The target is a restriction system Mrr-like N-terminal domain-containing protein from Candidatus Muproteobacteria.

Target sequence: MNERRFVKQYAKSLSGGPKKFVAILAYLAKGDTSKEVSLNEIEQLWNRTSSKALLGMKFNRFFPTTAKEHGWVNSRKRGLYSLDRSWKDIFSND

Starting minibinder: SLDDEVARAVRAAGFPEEDIIFALFYAFQLLAQERRRAGPGYRYSSRERRALQREILPETIRYIAKLNQ

Computed backbone of the complex, before any changes:
Amino acid sequence: MNERRFVKQYAKSLSGGPKKFVAILAYLAKGDTSKEVSLNEIEQLWNRTSSKALLGMKFNRFFPTTAKEHGWVNSRKRGLYSLDRSWKDIFSND
Amino acid sequence: SLDDEVARAVRAAGFPEEDIIFALFYAFQLLAQERRRAGPGYRYSSRERRALQREILPETIRYIAKLNQ
């Protein structure tokens, strides 16, 4: 299975860019909260899947900030993100 | 935890590691649907949580099997 299929099935339906950001991070981290993923890698996947049929929006640099404010992700170093244990809360408000 | 149980079940069924994240999303969407049905503030007992997980795991594995057809 591949990134396009994941985005179509799961990230597309999430309400808003911050939740989509968390979903892409989760895909790249394989759900592992100890794994750090570069923002560049997340953005590259986003850009490959930003079409209307998929994510349907351009990457916005405030999506990671908003996800962090919600407590869904952590960033110990600039440009590196990891899932917080609470990241699954993205499913609660949809 | 359900995270660990899902990963274990995917591996035990012989599916690739890359399927685990698909299984996790499916399982957590099912769990979220049940929590919305129960309503805000409802607290699951340990017995209820285990029962729900026992229902979710086979459905999640069937979903992964279907994806790999």
């Amino acid at each position: 299975m591949n990134e396009r299929r994941f985005v179509k099935q799961y990230a597309k339906s999430l309400s808003g860019g911050p939740k989509k950001f968390v979903a892409i991070l989760a895909y790249l981290a394989k759900g592992d909260t100890s794994k750090e993923v570069s923002l560049n890698e997340i953005e590259q996947l986003w850009n490959r899947t930003s079409s209307k049929a998929l994510l349907g929006m351009k990457f916005n640099r405030f999506f990671p900030t908003t996800a962090k404010e919600h407590g869904w992700v952590n960033s110990r170093k600039r440009g590196l993100y990891s899932l917080d244990r609470s990241w699954k809360d993205i499913f609660s408000n949809d | 935890s359900l995270d660990d149980e899902v990963a274990r079940a995917v591996r035990a069924a012989g599916f690739p590691e890359e399927d685990i994240i698909f299984a996790l999303f499916y399982a957590f969407q099912l769990l979220a649907q049940e929590r919305r049905r129960a309503g805000p503030g409802y607290r699951y007992s340990s017995r209820e949580r285990r029962a729900l997980q026992r229902e979710i795991l086979p459905e999640t594995i069937r979903y992964i099997a279907k994806l790999n057809q």

Every structure and outcome here is a computational prediction, and none has been measured.

Problem: On binder helix 2, Y26 grazes target Y10 and A32 rests against target F91. If the starting design acquires Y26H/A32Y, which way does predicted binding move?

Solution: Upward, and this mutant becomes the working design. H26 settles against target Y10, while Y32 covers target F91 and S92. Fuller packing probably helps, though neither substitution is tested alone.

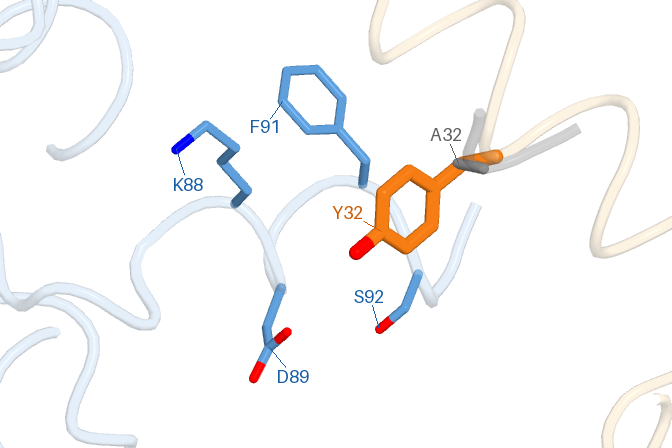
A32Y near target F91 and S92, with the old side chain gray, the new one orange and target residues blue. These views use one predicted model apiece and draw its polar contacts as dashes; the description keeps to bonds found in a majority of the models.

Problem: Binder H26 and Q29 touch target Y10, and Q29 also meets target F91. Does H26I/Q29I leave predicted binding better or worse?

Solution: Far worse, with no reliable placement of the binder. Two branched, nonpolar side chains may suit the surroundings of the target's tyrosine hydroxyl poorly.

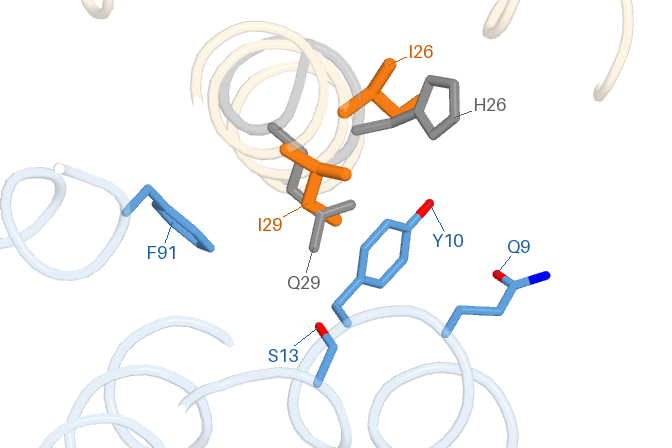
H26I/Q29I near target Y10 and F91.

Problem: Binder Q29 contacts target Y10 and F91, and Y32 contacts target F91 and S92. Does Q29R/Y32A weaken or strengthen the modelled association?

Solution: It weakens it. R29 keeps both contacts and adds a hydrogen bond to target S13, but A32 reaches only target F91. Losing the ring may outweigh the new bond.

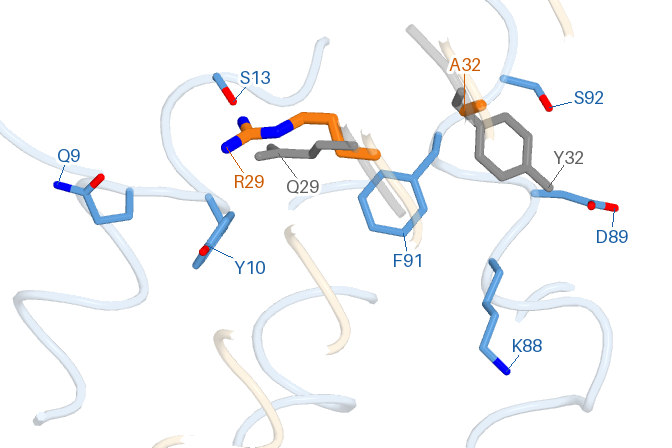
Q29R/Y32A near target Y10, S13, F91 and S92.

Problem: Binder F25 nestles among target F6, Y10, A23, A26, W87 and F91, while N68 on helix 3 brushes target R5. Where would F25V/N68Q take predicted binding?

Solution: Probably nowhere, so the working design stands. V25 loses the alanines but keeps the aromatic partners, and Q68 skims target M1 and R5. Binder F22 loses contacts, perhaps offset by new hydrogen bonds elsewhere.

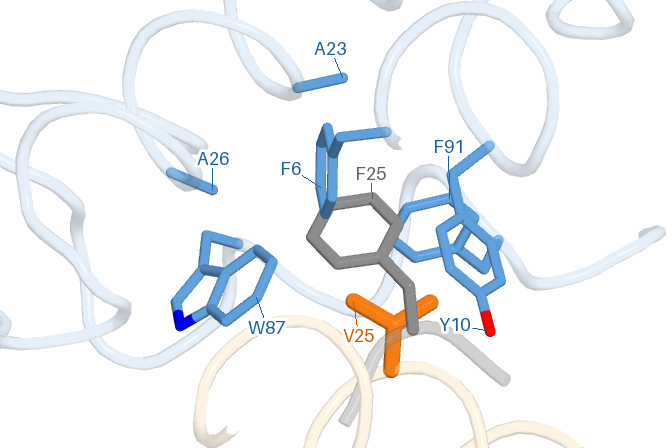
F25V among target F6, Y10, W87 and F91.

Problem: Binder D3 forms a salt bridge with target K88, I21 touches target A26 and Y27, F25 fills the aromatic pocket, and H26 meets target Y10. Is binding expected to be better or worse with D3M/I21Y/F25W/H26F?

Solution: Much worse, and the binding mode becomes uncertain. Methionine cannot keep the salt bridge, and three larger side chains may crowd the interface.

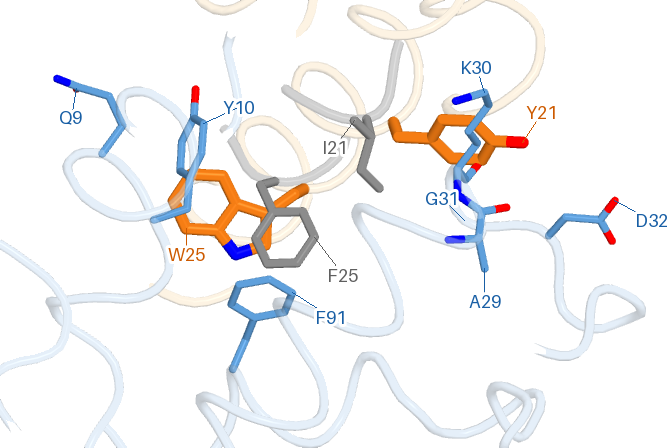
I21Y/F25W overlaid on the earlier design's pose, near target Y10, K30 and F91.

Problem: Binder E18 grazes target M1, while F22 lies against target R5, F6, Y10 and Y27. Does E18F/F22M loosen or tighten the predicted association?

Solution: It loosens it greatly, leaving no dependable pose. Flexible methionine may be a poor replacement for a ring among aromatics, although E18F could also contribute.

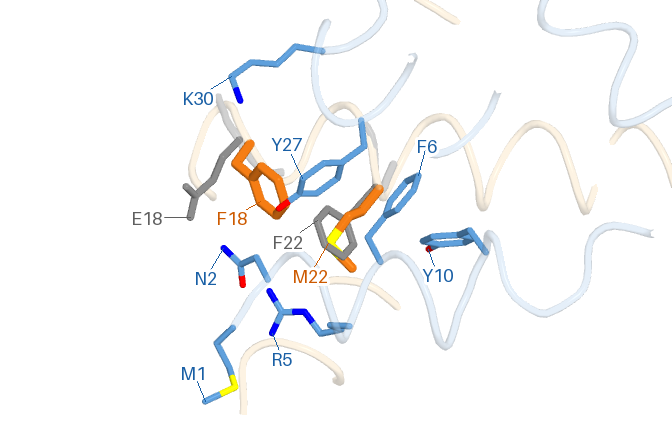
E18F/F22M near target M1, F6, Y10 and Y27.

Problem: Binder F25 and Q29 both touch target Y10 and F91. R36 hydrogen-bonds to the backbone of target F91, and Y63 to target Q9. Which way would F25W/Q29G/R36I/Y63F move computed binding?

Solution: Sharply downward, with no trustworthy complex. Two hydrogen-bonding groups disappear, glycine may destabilize helix 2, and tryptophan may overfill the pocket.

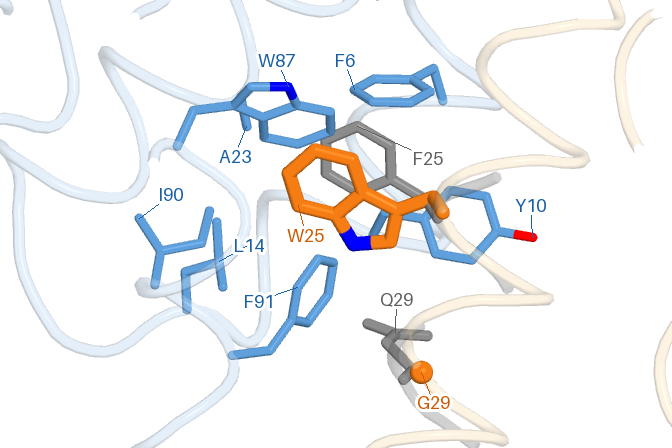
F25W/Q29G near target F6, Y10, W87 and F91.

Problem: Binder D3 pairs with target K88, E18 brushes target M1, and Y32 and R36 engage target F91. Does D3F/E18L/Y32H/R36Y make predicted binding better or worse?

Solution: Far worse, and the binder cannot be placed with confidence. Removing the charged side chains at positions 3 and 36 plausibly costs polar anchors around the hydrophobic patch.

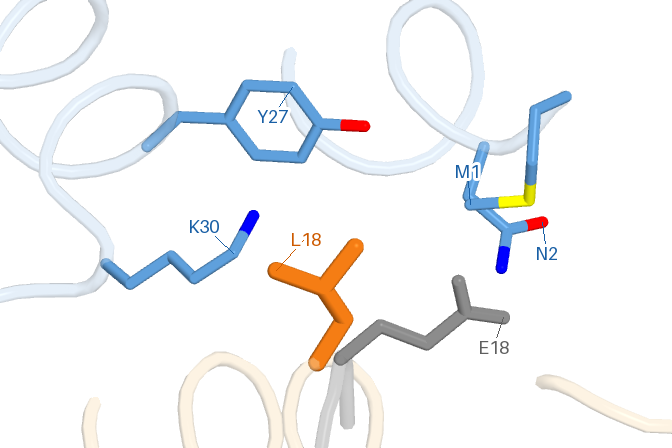
E18L overlaid on the earlier design's pose, near target M1 and K30.

Problem: Binder H26 rests on target Y10, while L67 touches target Q9 and makes a backbone hydrogen bond to target R5. Does H26Y/L67M weaken or strengthen the modelled association?

Solution: Neither, and the working design stays. Y26 only grazes target Y10, while M67 keeps the backbone bond and leans on target R5. Since restoring Y26 seems to cost little, A32Y may explain the earlier gain.

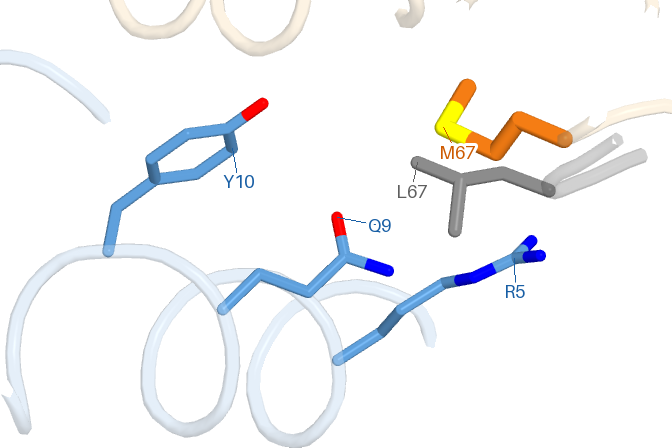
L67M near target R5, Q9 and Y10.

Problem: Binder A7 on helix 1 and R62 on helix 3 have no lasting target contacts. If the working design acquires A7R/R62P, where does predicted binding go?

Solution: Upward, and both substitutions are kept. R7 hydrogen-bonds to the backbone of target K30 and G31, while P62 makes no steady contact. H26 gains a hydrogen bond to target Y10, and Y32 spreads onto target K88 and D89. Arginine's reach is a plausible cause, though proline could contribute by altering helix 3.

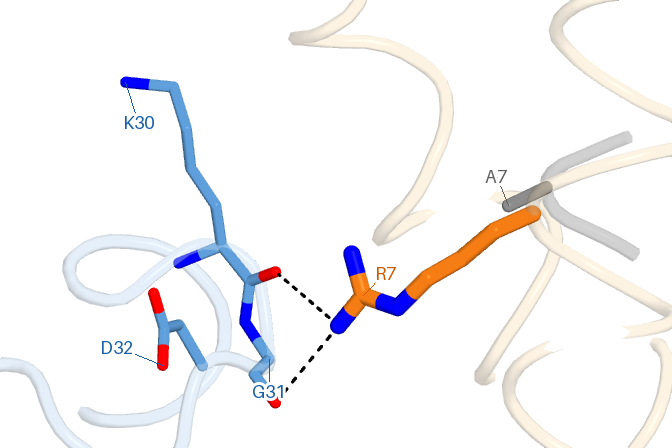
A7R near target K30, G31 and D32.

Problem: Binder Q29 now touches target F91, while Y32 spans target K88, D89, F91 and S92 and hydrogen-bonds to that aspartate. Is modelled binding better or worse with Q29R/Y32A in this setting?

Solution: Much worse. R29 bonds to the backbone of target Q9 and touches target Y10 and F91, but A32 retains only target F91. The tyrosine now does more, which may explain the steeper loss.

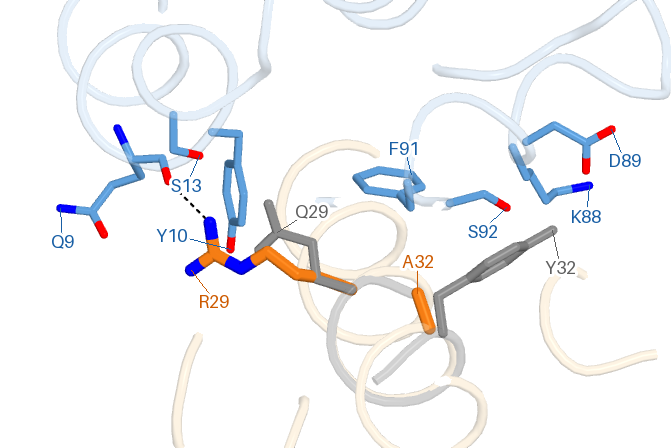
Q29R/Y32A near target Q9, Y10, D89 and F91.

Problem: Binder E18 has no stable target partner, and F28 lies against target K88 and F91. Does E18R/F28Y weaken or strengthen the computed association?

Solution: It weakens it greatly. Y28 keeps both partners and R18 skims target N2 and K30, while H26 loses its hydrogen bond and Y32 its packing against target D89. Repulsion between R18 and the target's lysine may contribute.

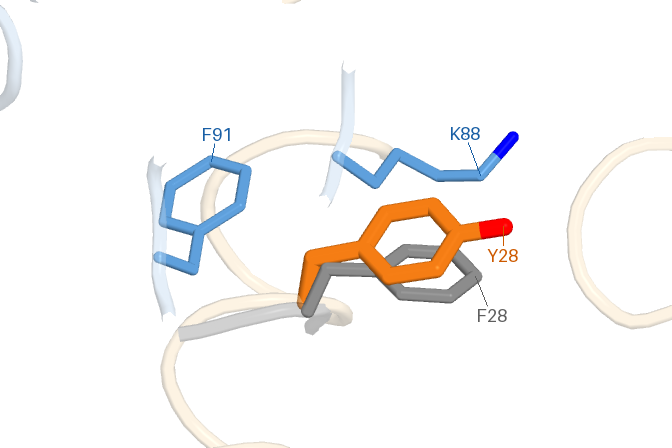
F28Y near target K88 and F91.

Problem: Binder H26 touches and hydrogen-bonds to target Y10, and N68 brushes target R5. In which direction would H26L/N68Y send predicted binding?

Solution: Steeply downward, with no reliable docking. Leucine lacks histidine's polar ring, which may matter here, though the bulkier Y68 could share the blame.

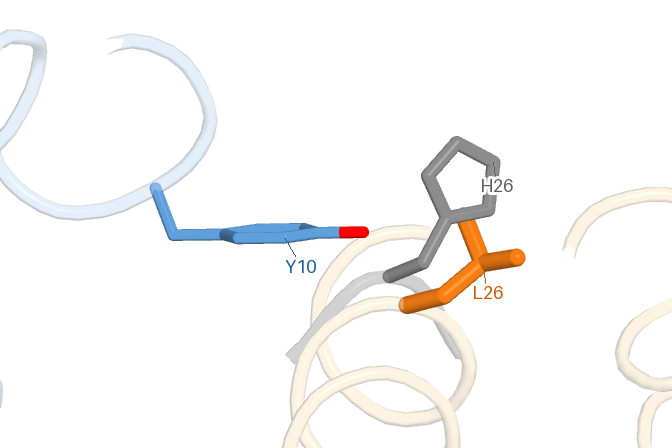
H26L beside target Y10.

Problem: Binder D19 has no steady target contact, Q29 touches target F91, Y63 hydrogen-bonds to target Q9, and N68 grazes target R5. Does D19A/Q29R/Y63E/N68S leave expected binding better or worse?

Solution: Better, making this the working design. R29 bonds to the backbone of target Q9 and lies along target Y10 and F91. A19 and S68 make only glancing contacts, and E63 no lasting one. Arginine may help when Y32 is retained, which points to Y32A as the earlier liability.

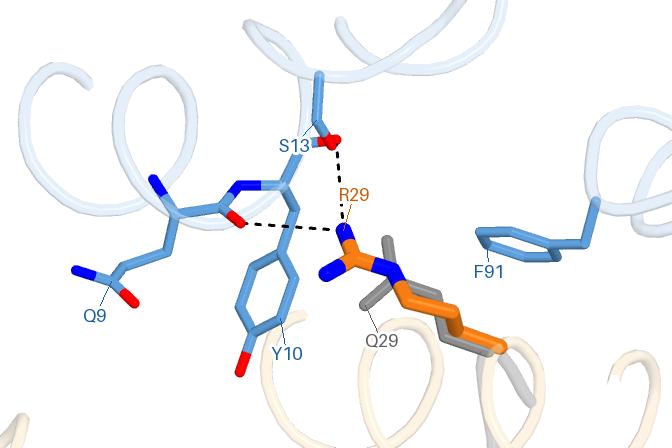
Q29R near target Q9, Y10 and F91.

Problem: Binder F22 contacts target M1, R5, F6, Y10 and Y27, and F28 contacts target K88 and F91. R29 bonds to target Q9, and S68 skims target M1 and R5. Does F22W/F28E/R29E/S68I loosen or tighten the modelled association?

Solution: It loosens it severely, and no credible pose remains. Glutamates probably suit the hydrophobic surface around target F91 poorly, and they cannot donate arginine's hydrogen bond.

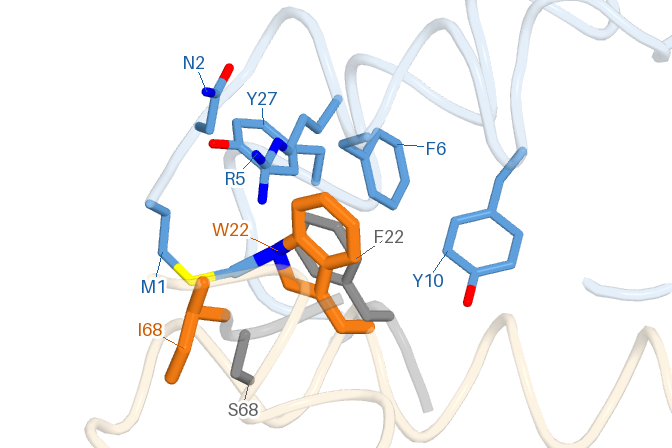
F22W/S68I near target M1, R5, F6 and Y27.

Problem: Binder E5 on helix 1 has no steady target partner, and E18 grazes target M1. Which way would E5Q/E18K shift predicted binding?

Solution: Downward. K18 sits more fully against target M1 and Q5 remains unengaged, so the contacts do not explain the loss.

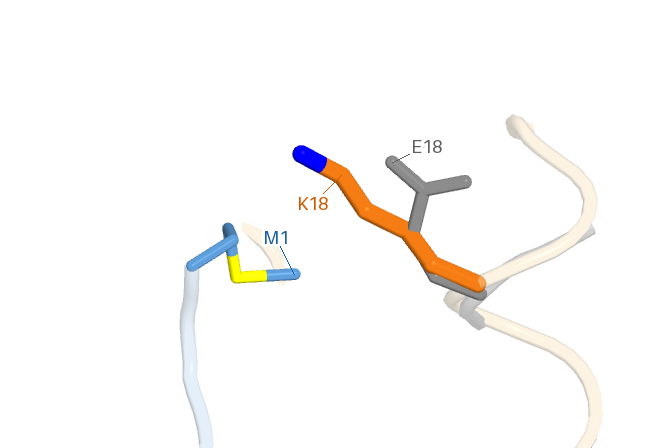
E18K beside target M1.

Problem: Binder E18 still brushes target M1, and A51 on helix 3 has no lasting target contact. Is computed binding better or worse with E18K/A51R?

Solution: Worse. K18 only skims target M1, F22 loses target Y27, and H26 and R36 lose their hydrogen bonds to target Y10 and F91. Positive charge at position 18 may be unfavorable, though it is never tested alone.

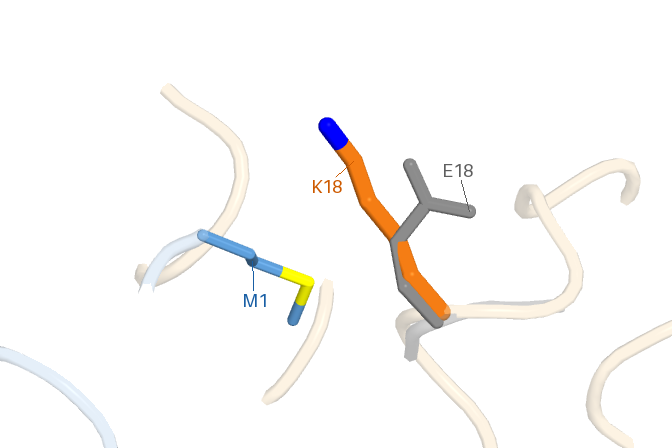
E18K near target M1.

The best design overall carries A7R/D19A/Y26H/Q29R/A32Y/R62P/Y63E/N68S and is predicted to bind far better than the start: SLDDEVRRAVRAAGFPEEAIIFALFHAFRLLYQERRRAGPGYRYSSRERRALQREILPETIPEIAKLSQ

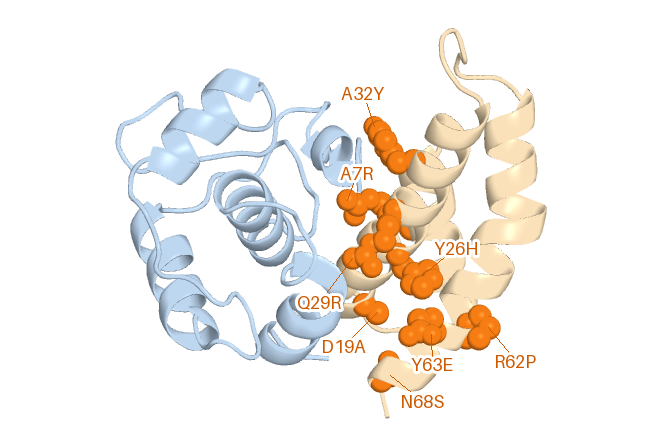
The final complex, with the target pale blue, the binder pale orange and side chains that differ from the start as orange spheres.

The predictions favor a hydrophobic face on binder helix 2, with I21, F22, F25 and F28 covering target F6, Y10, Y27, W87 and F91. Valine appears tolerable at position 25. Around this core, they favor side chains that both pack and hydrogen-bond: H26 at target Y10, R29 at target Q9 and F91, and Y32 at target D89 and F91. At the rim, R7 and R36 reach the target's backbone, and D3 pairs with target K88.

The predictions disfavor mutants with tryptophan at binder position 22 or 25, nonpolar side chains at 26, glutamate at 28 and 29, a smaller residue at 32, or positive charge at 18. Each of these preferences is inferred from substitutions made in combination.